# Designing a minibinder for a DUF4410 protein

The target is a DUF4410 domain-containing protein from Phycisphaerae.

Target sequence: MRFERWVGGLLICVGLNACTLERTVLRDSASSTYWRAADELDFWDDLALRPVTTNSDALHGLLGLAGEEASTEAYDLRLAAARERGWISTDDELLRNESATVGMIAVAVCDILGVQGGLSMRVLGPSPRYCTKELVFRELIPPRTENQSLSGLEFIDLVSRMEDELRRQSAGAAEPREETES

Starting binder: MKTLEEIIEEYGPGAEKEITASNGETYDVQIDEDLDLWVKNLTEPDEFNSIFVDSKEAIELIEEEYFDEDGEPKEDDEEANVLADVRKALS

The predicted pose of the binder on its target:
Amino acid sequence: MRFERWVGGLLICVGLNACTLERTVLRDSASSTYWRAADELDFWDDLALRPVTTNSDALHGLLGLAGEEASTEAYDLRLAAARERGWISTDDELLRNESATVGMIAVAVCDILGVQGGLSMRVLGPSPRYCTKELVFRELIPPRTENQSLSGLEFIDLVSRMEDELRRQSAGAAEPREETES
Amino acid sequence: MKTLEEIIEEYGPGAEKEITASNGETYDVQIDEDLDLWVKNLTEPDEFNSIFVDSKEAIELIEEEYFDEDGEPKEDDEEANVLADVRKALS
């Protein structure tokens, strides 16, 4: 009796130290304090120090990139906007100070950048799994699975690369390539 | 000609090969650690052209939707045409 419970418990604890399904919950989010447009620099400075990017902070940054009104204190408004854009399933519970999944972030990134993916995305649709793989393949994020998280610095790096891509897309739209020179 | 599943199983994770498609463009073909097949256009790299194929569920749906029994595209589709060229090159 003691042997079974002790051995099983000890092996499970040691064997589960690589569990990637755990979510981190912070005491607060940077966007709880620095949500105003005037606070934008302080928001990013605070986020850079955080071990994970929360749902509140991820949605604040992503909605801003999408051209939505991101300068709101109300997390429920961020969540509603994200659901309207299809970034989040209506059945998902996304707590404001819980670490955001890479999968949710990746769906939003694909929507914002207009990433269509390949035939898999055509037959199955944009999903956390396929959007995550697309971002890793494009080297927009480090190797991650859809159920992992990003540090504040990793999310900032991602946003920076997204801004570069959006500028490139805007330049391409305004000045078509010379594919049709006669 | 080999199916996409046979190609993925034969080459395995970490495989990478460059092919020239019938459209005259060059592509980098990769199989990742999840056995997903990736096709990246090397001729127009700024466009991020990729054809992502899952090794199981997606492959069956892709083959049913886009390819006939001989592995030829059912309709003229750029990505399906490139994927057919990949199958020929790796067979």
């Amino acid at each position: 009796m003691r042997f079974e419970r002790w051995v099983g418990g000890l092996l499970i604890c040691v064997g589960l130290n690589a569990c990637t399904l755990e979510r981190t919950v912070l005491r607060d989010s940077a966007s709880s304090t620095y949500w105003r447009a005037a606070d934008e620099l302080d928001f990013w400075d605070d986020l850079a120090l955080r071990p994970v990017t929360t749902n509140s902070d991820a949605l604040h940054g992503l909605l801003g990139l999408a051209g939505e009104e991101a300068s709101t204190e109300a997390y429920d408004l961020r969540l509603a906007a994200a659901r309207e854009r299809g970034w989040i399933s209506t059945d998902d519970e996304l707590l404001r100070n819980e670490s955001a999944t890479v999968g949710m972030i990746a769906v939003a990134v694909c929507d914002i950048l207009g990433v269509q993916g390949g035939l898999s995305m055509r037959v199955l649709g944009p999903s956390p799994r396929y959007c995550t793989k697309e971002l890793v393949f494009r080297e927009l994020i480090p190797p991650r699975t859809e159920n992992q998280s990003l540090s504040g610095l990793e999310f900032i790096d991602l946003v920076s690369r997204m801004e570069d891509e959006l500028r490139r897309q805007s330049a391409g739209a305004a000045e078509p390539r010379e594919e049709t020179e006669s | 000609m080999k199916t996409l599943e046979e190609i993925i199983e034969e080459y395995g994770p970490g495989a990478e090969k460059e092919i020239t498609a019938s459209n005259g463009e060059t592509y980098d073909v990769q199989i990742d650690e999840d056995l997903d097949l990736w096709v990246k256009n090397l001729t127009e790299p700024d466009e991020f052209n990729s054809i992502f194929v899952d090794s199981k569920e997606a492959i069956e749906l892709i083959e049913e939707e886009y390819f006939d029994e001989d592995g030829e595209p059912k309709e003229d589709d750029e990505e399906a045409n490139v994927l057919a060229d990949v199958r020929k090159a790796l067979s």

All structures here are predicted, and each binding outcome is computed from them rather than measured.

## Phenylalanine in place of Asp54, threonine in place of Glu79

Q: What happens when the binder gives up acids in strand 4 and helix 3?

A: The design ranks worse, so the starting binder remains the baseline. Asp54's salt bridge to target Arg129 and hydrogen bonds to Ser120 and Tyr130 disappear. Thr79 still meets target Leu119 but lacks the bridge to Arg122. Either swap could be responsible.

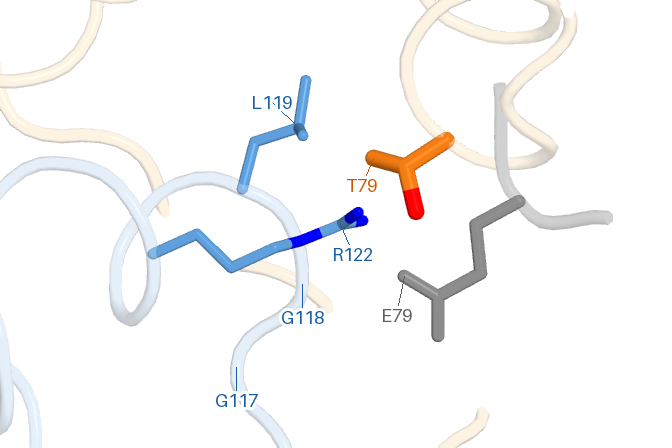
Threonine (orange) in place of Glu79 (gray), with target residues including Leu119 and Arg122 in blue. These views use one predicted model apiece and draw its polar contacts as dashes; the text goes by what most predictions agree on, which may be fewer bonds.

## Glutamate in place of Asp46

Q: Does lengthening this acidic loop residue matter?

A: Predicted binding is essentially unchanged, and the baseline stays. Asp46 has no consistent partner and glutamate only grazes target Arg168, suggesting a peripheral position.

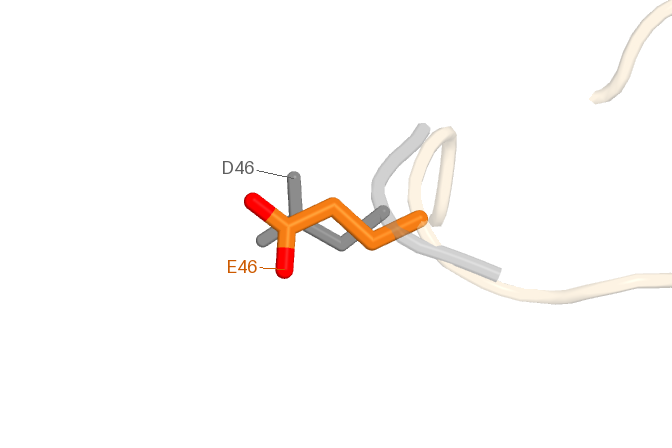
Glutamate in place of Asp46, with no target residue near enough to draw.

## Aspartate in place of Tyr66

Q: How does helix 2 fare with a small acid replacing a ring?

A: The modelled interaction gets weaker, and the swap is dropped. Tyrosine rests against target Leu119 and Val123, which aspartate scarcely reaches. A short, charged side chain probably suits this hydrophobic patch poorly.

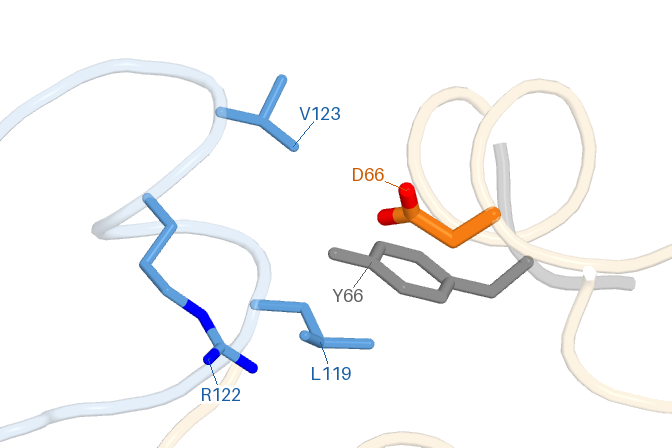
Aspartate in place of Tyr66, beside target Leu119, Arg122 and Val123.

## Tyrosine in place of Phe52, asparagine in place of Tyr66

Q: What follows from making strand 4 and helix 2 more polar?

A: Predicted binding is reduced, so the baseline holds. Phe52 had lain against target Ser120, Tyr130 and Lys133, and Tyr66 against the hydrophobic patch. The new binder cannot be placed reliably, leaving its contacts unknown.

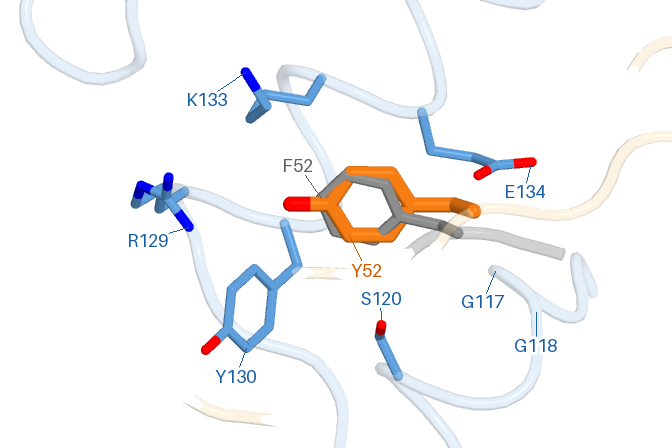
Tyrosine in place of Phe52, with target Ser120, Tyr130 and Lys133.

## Isoleucine in place of Phe48, phenylalanine in place of Tyr66

Q: What if a loop loses a ring and helix 2 loses a hydroxyl?

A: This design ranks better and becomes the baseline. Phe66 keeps target Leu119 and Val123 and adds Arg122, while Ile48 loses the old contacts with target Arg138 and Glu165. Better nonpolar packing at 66 is plausible, but neither swap is tested alone.

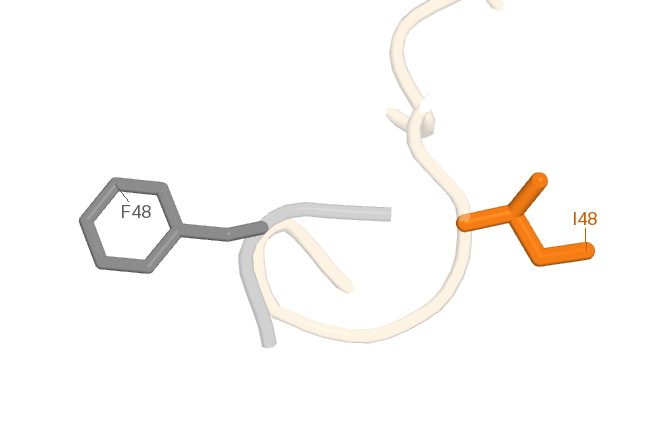
Isoleucine in place of Phe48, with no target residue within drawing range.

## Leucine in place of both Ile62 and Phe66

Q: How do leucines compare at these hydrophobic helix 2 positions?

A: The pair is predicted to be severely damaging and is discarded. Ile62 and Phe66 together covered target Leu119, Ser120, Arg122 and Val123, and now no dependable arrangement emerges. Shape may matter here as well as hydrophobicity.

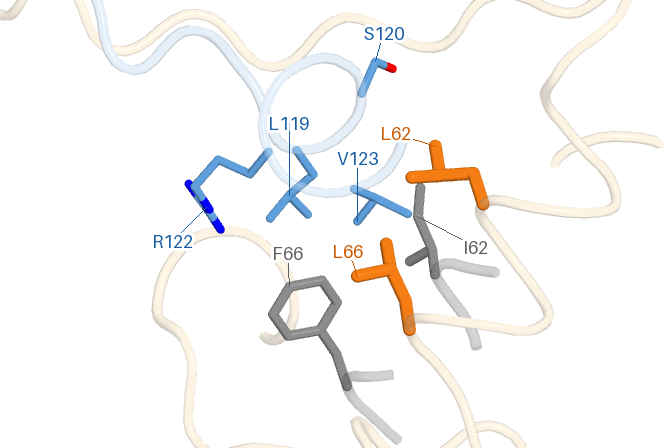
Leucine in place of Ile62 and Phe66, with target Leu119, Ser120, Arg122 and Val123.

## Threonine in place of Asp36, leucine in place of Glu65

Q: What does removing charges from strand 3 and helix 2 do?

A: It is computed to be unfavorable, and the baseline stands. Asp36's salt bridges to target Arg129 and Lys133 give way to a hydrogen bond with Lys133. Leu65 meets target Val123 as glutamate did, so the lost charge at 36 seems the likelier cause.

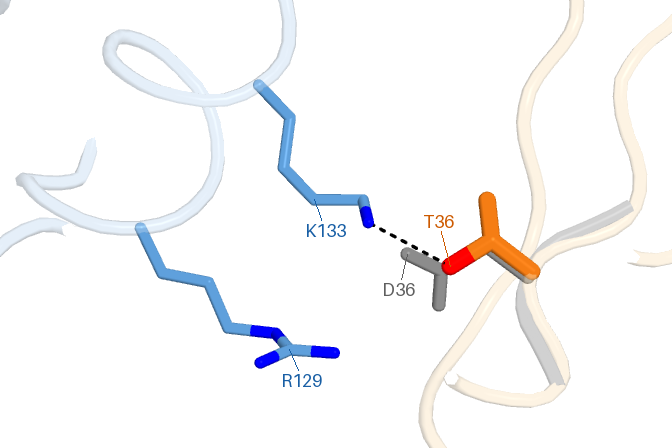
Threonine in place of Asp36, near target Arg129 and Lys133.

## Asparagine in place of Asp68, glutamine in place of Glu79

Q: How do amides compare with acids in a loop and helix 3?

A: Predicted binding is improved, and both swaps join the baseline. Gln79 trades the salt bridge to target Arg122 for hydrogen bonds with that residue and the Gly117 backbone. Position 68 has no regular partner before or after, which points toward Gln79 without proving its role.

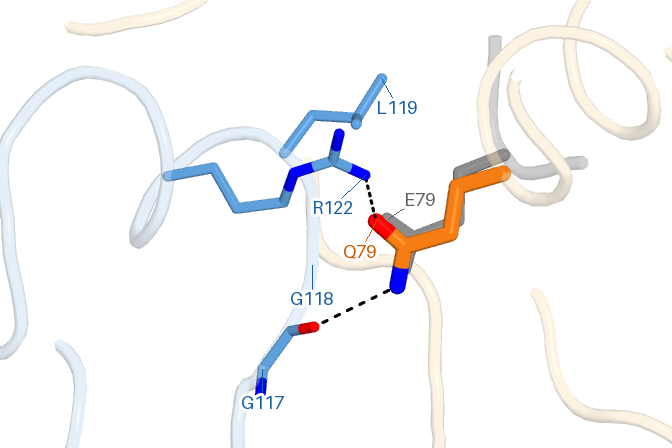
Glutamine in place of Glu79, beside target Gly117, Leu119 and Arg122.

## Tyrosine in place of Lys40, valine in place of Leu61

Q: What comes of a ring in strand 3 and a shorter side chain in helix 2?

A: The design ranks worse and is set aside. Tyr40 contacts target Phe137 just as lysine did. Val61 keeps target Val123 but loses Leu124, a loss that binder Ala58's new contact there may not offset.

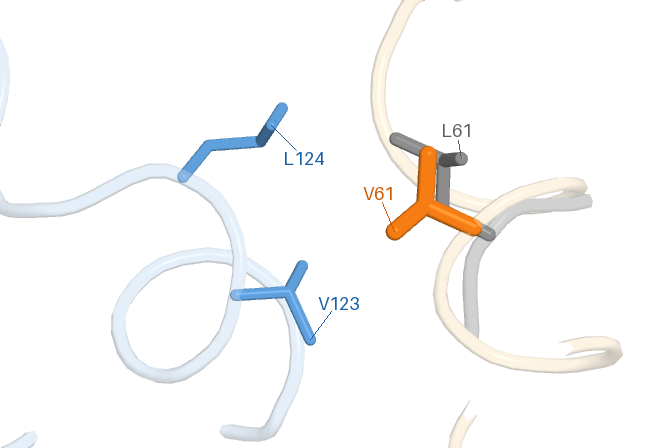
Valine in place of Leu61, with target Val123 and Leu124.

## Proline in place of Asp36

Q: How does strand 3 respond to proline?

A: The modelled interaction gets much weaker, leaving the baseline as it was. Position 36 and binder Asp34 both lose their salt bridges to target Lys133. Proline, uncharged and lacking a backbone NH, may also distort the strand.

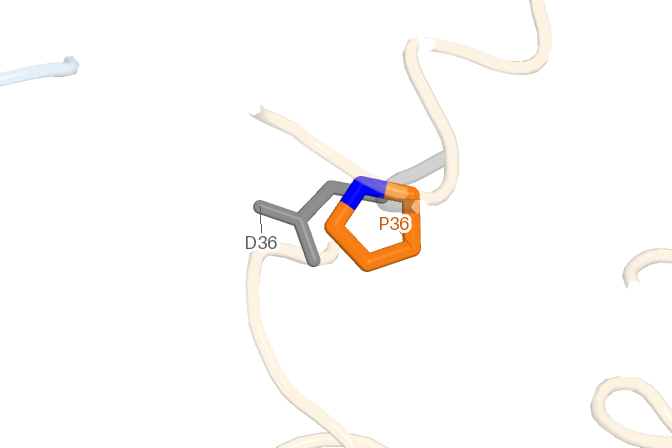
Proline in place of Asp36, with no target residue close enough to show.

## Phenylalanine in place of Asp54

Q: What does this strand 4 swap do alone?

A: Predicted binding is reduced, so Asp54 stays. The ring only brushes target Ser120, forfeiting the hydrogen bonds to Ser120 and Tyr130 and the bridge to Arg129. These polar partners apparently prefer the small acid.

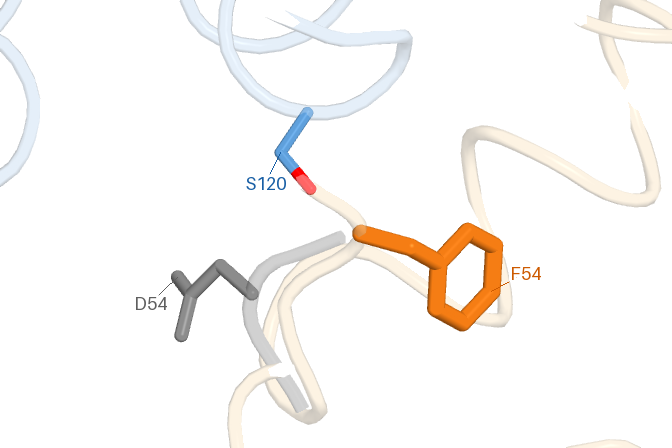
Phenylalanine in place of Asp54, near target Ser120.

## Glutamine in place of Asn49, glutamate in place of Asp77

Q: What if two loop side chains each grow by one carbon?

A: The pair is computed to be unfavorable and is not kept. Position 49 shifts its glancing contact from target Arg138 to Phe137, and Glu77 preserves the bridge to target Arg122. The contacts do not explain the decline.

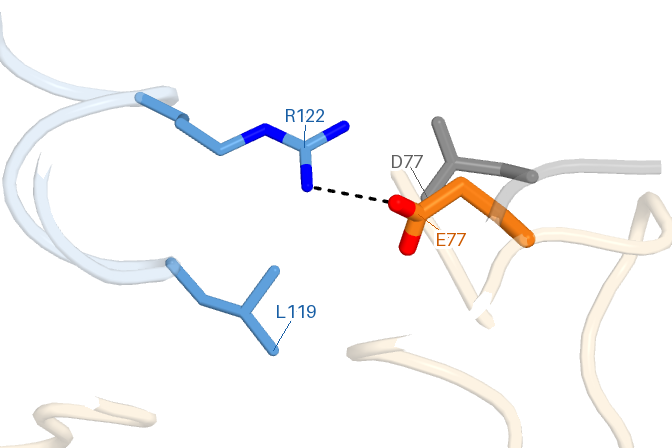
Glutamate in place of Asp77, beside target Leu119 and Arg122.

## Methionine in place of Phe52

Q: How does a flexible nonpolar chain compare with a ring in strand 4?

A: It is predicted to be tolerated, ranking about level, and the baseline keeps Phe52. Methionine loses a backbone bond to target Leu119 but retains those to Ser120 and still lies against Tyr130 and Lys133. The ring itself appears dispensable.

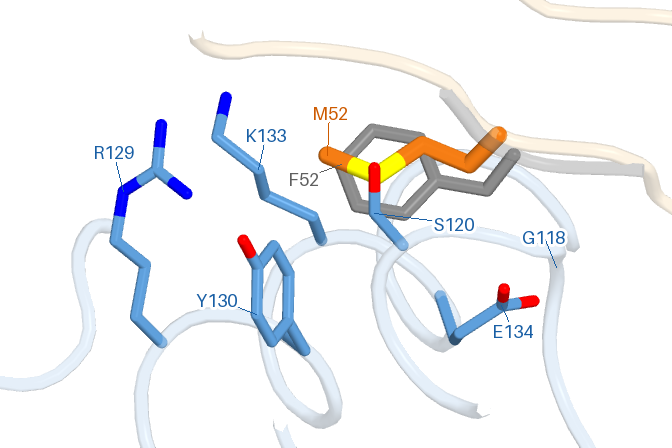
Methionine in place of Phe52, with target Ser120, Tyr130 and Lys133.

## Glutamine in place of Asp77

Q: What happens when this loop acid becomes a longer amide?

A: The modelled interaction gets weaker, and Asp77 is retained. The salt bridge to target Arg122 dwindles to a faint contact. Lost charge probably contributes, though length may too, since the design with glutamate here also ranks worse.

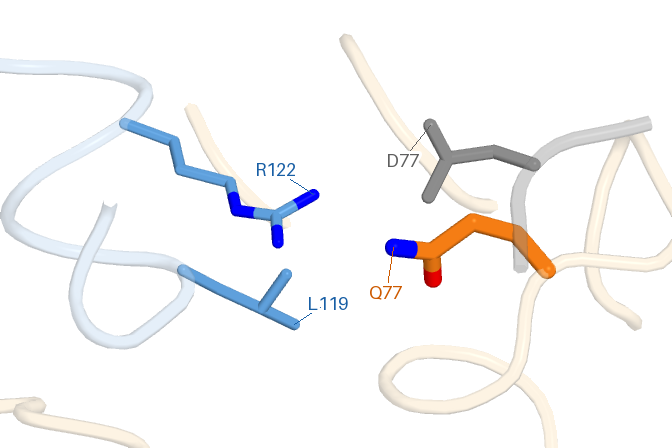
Glutamine in place of Asp77, near target Leu119 and Arg122.

## Methionine in place of Val53

Q: What does a longer, unbranched side chain do here in strand 4?

A: Predicted binding is greatly improved, making this the baseline. Valine hardly reached target Ser120, whereas methionine nestles against Tyr130 and Lys133, its backbone hydrogen-bonding to Gly118 and Glu134. Binder Phe52 now lies by target Gly117 and Gly118, suggesting that the strand shifts along the target. Binder Asn49 also gains bonds to the target backbone at Gly114 and Gln116.

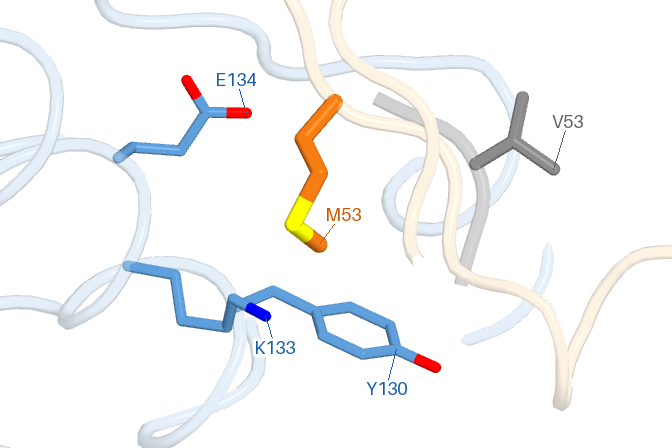
Methionine in place of Val53, with target Tyr130, Lys133 and Glu134.

## The overall best design and what the target wants

The best design carries Ile48, Met53, Phe66, Asn68 and Gln79. It ranks far better than the start, and its interface is predicted with confidence.

Final binder: MKTLEEIIEEYGPGAEKEITASNGETYDVQIDEDLDLWVKNLTEPDEINSIFMDSKEAIELIEEEFFNEDGEPKEDDEQANVLADVRKALS

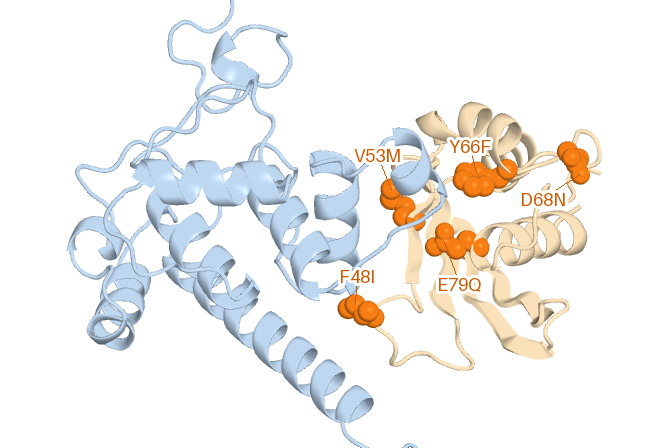
The final complex, with the target pale blue, the binder pale orange and the changed side chains as orange spheres.

The predictions favor a binder whose strand 4 hydrogen-bonds to target Gly118 through Ser120, with a long nonpolar side chain at 53 against target Tyr130 and Lys133, and aspartate at 54. They also favor acids at binder positions 32, 34 and 36 around target Lys133, and Asp77 with a neutral Gln79 at target Arg122. The target's Leu119 and Val123 patch suits hydrophobic cover from binder Ile62 and an aromatic ring at 66.

On the same predictions, avoid proline at 36, phenylalanine at 54, aspartate at 66 and glutamine at 77. Paired swaps also caution against shortening Leu61 or putting leucine at both 62 and 66.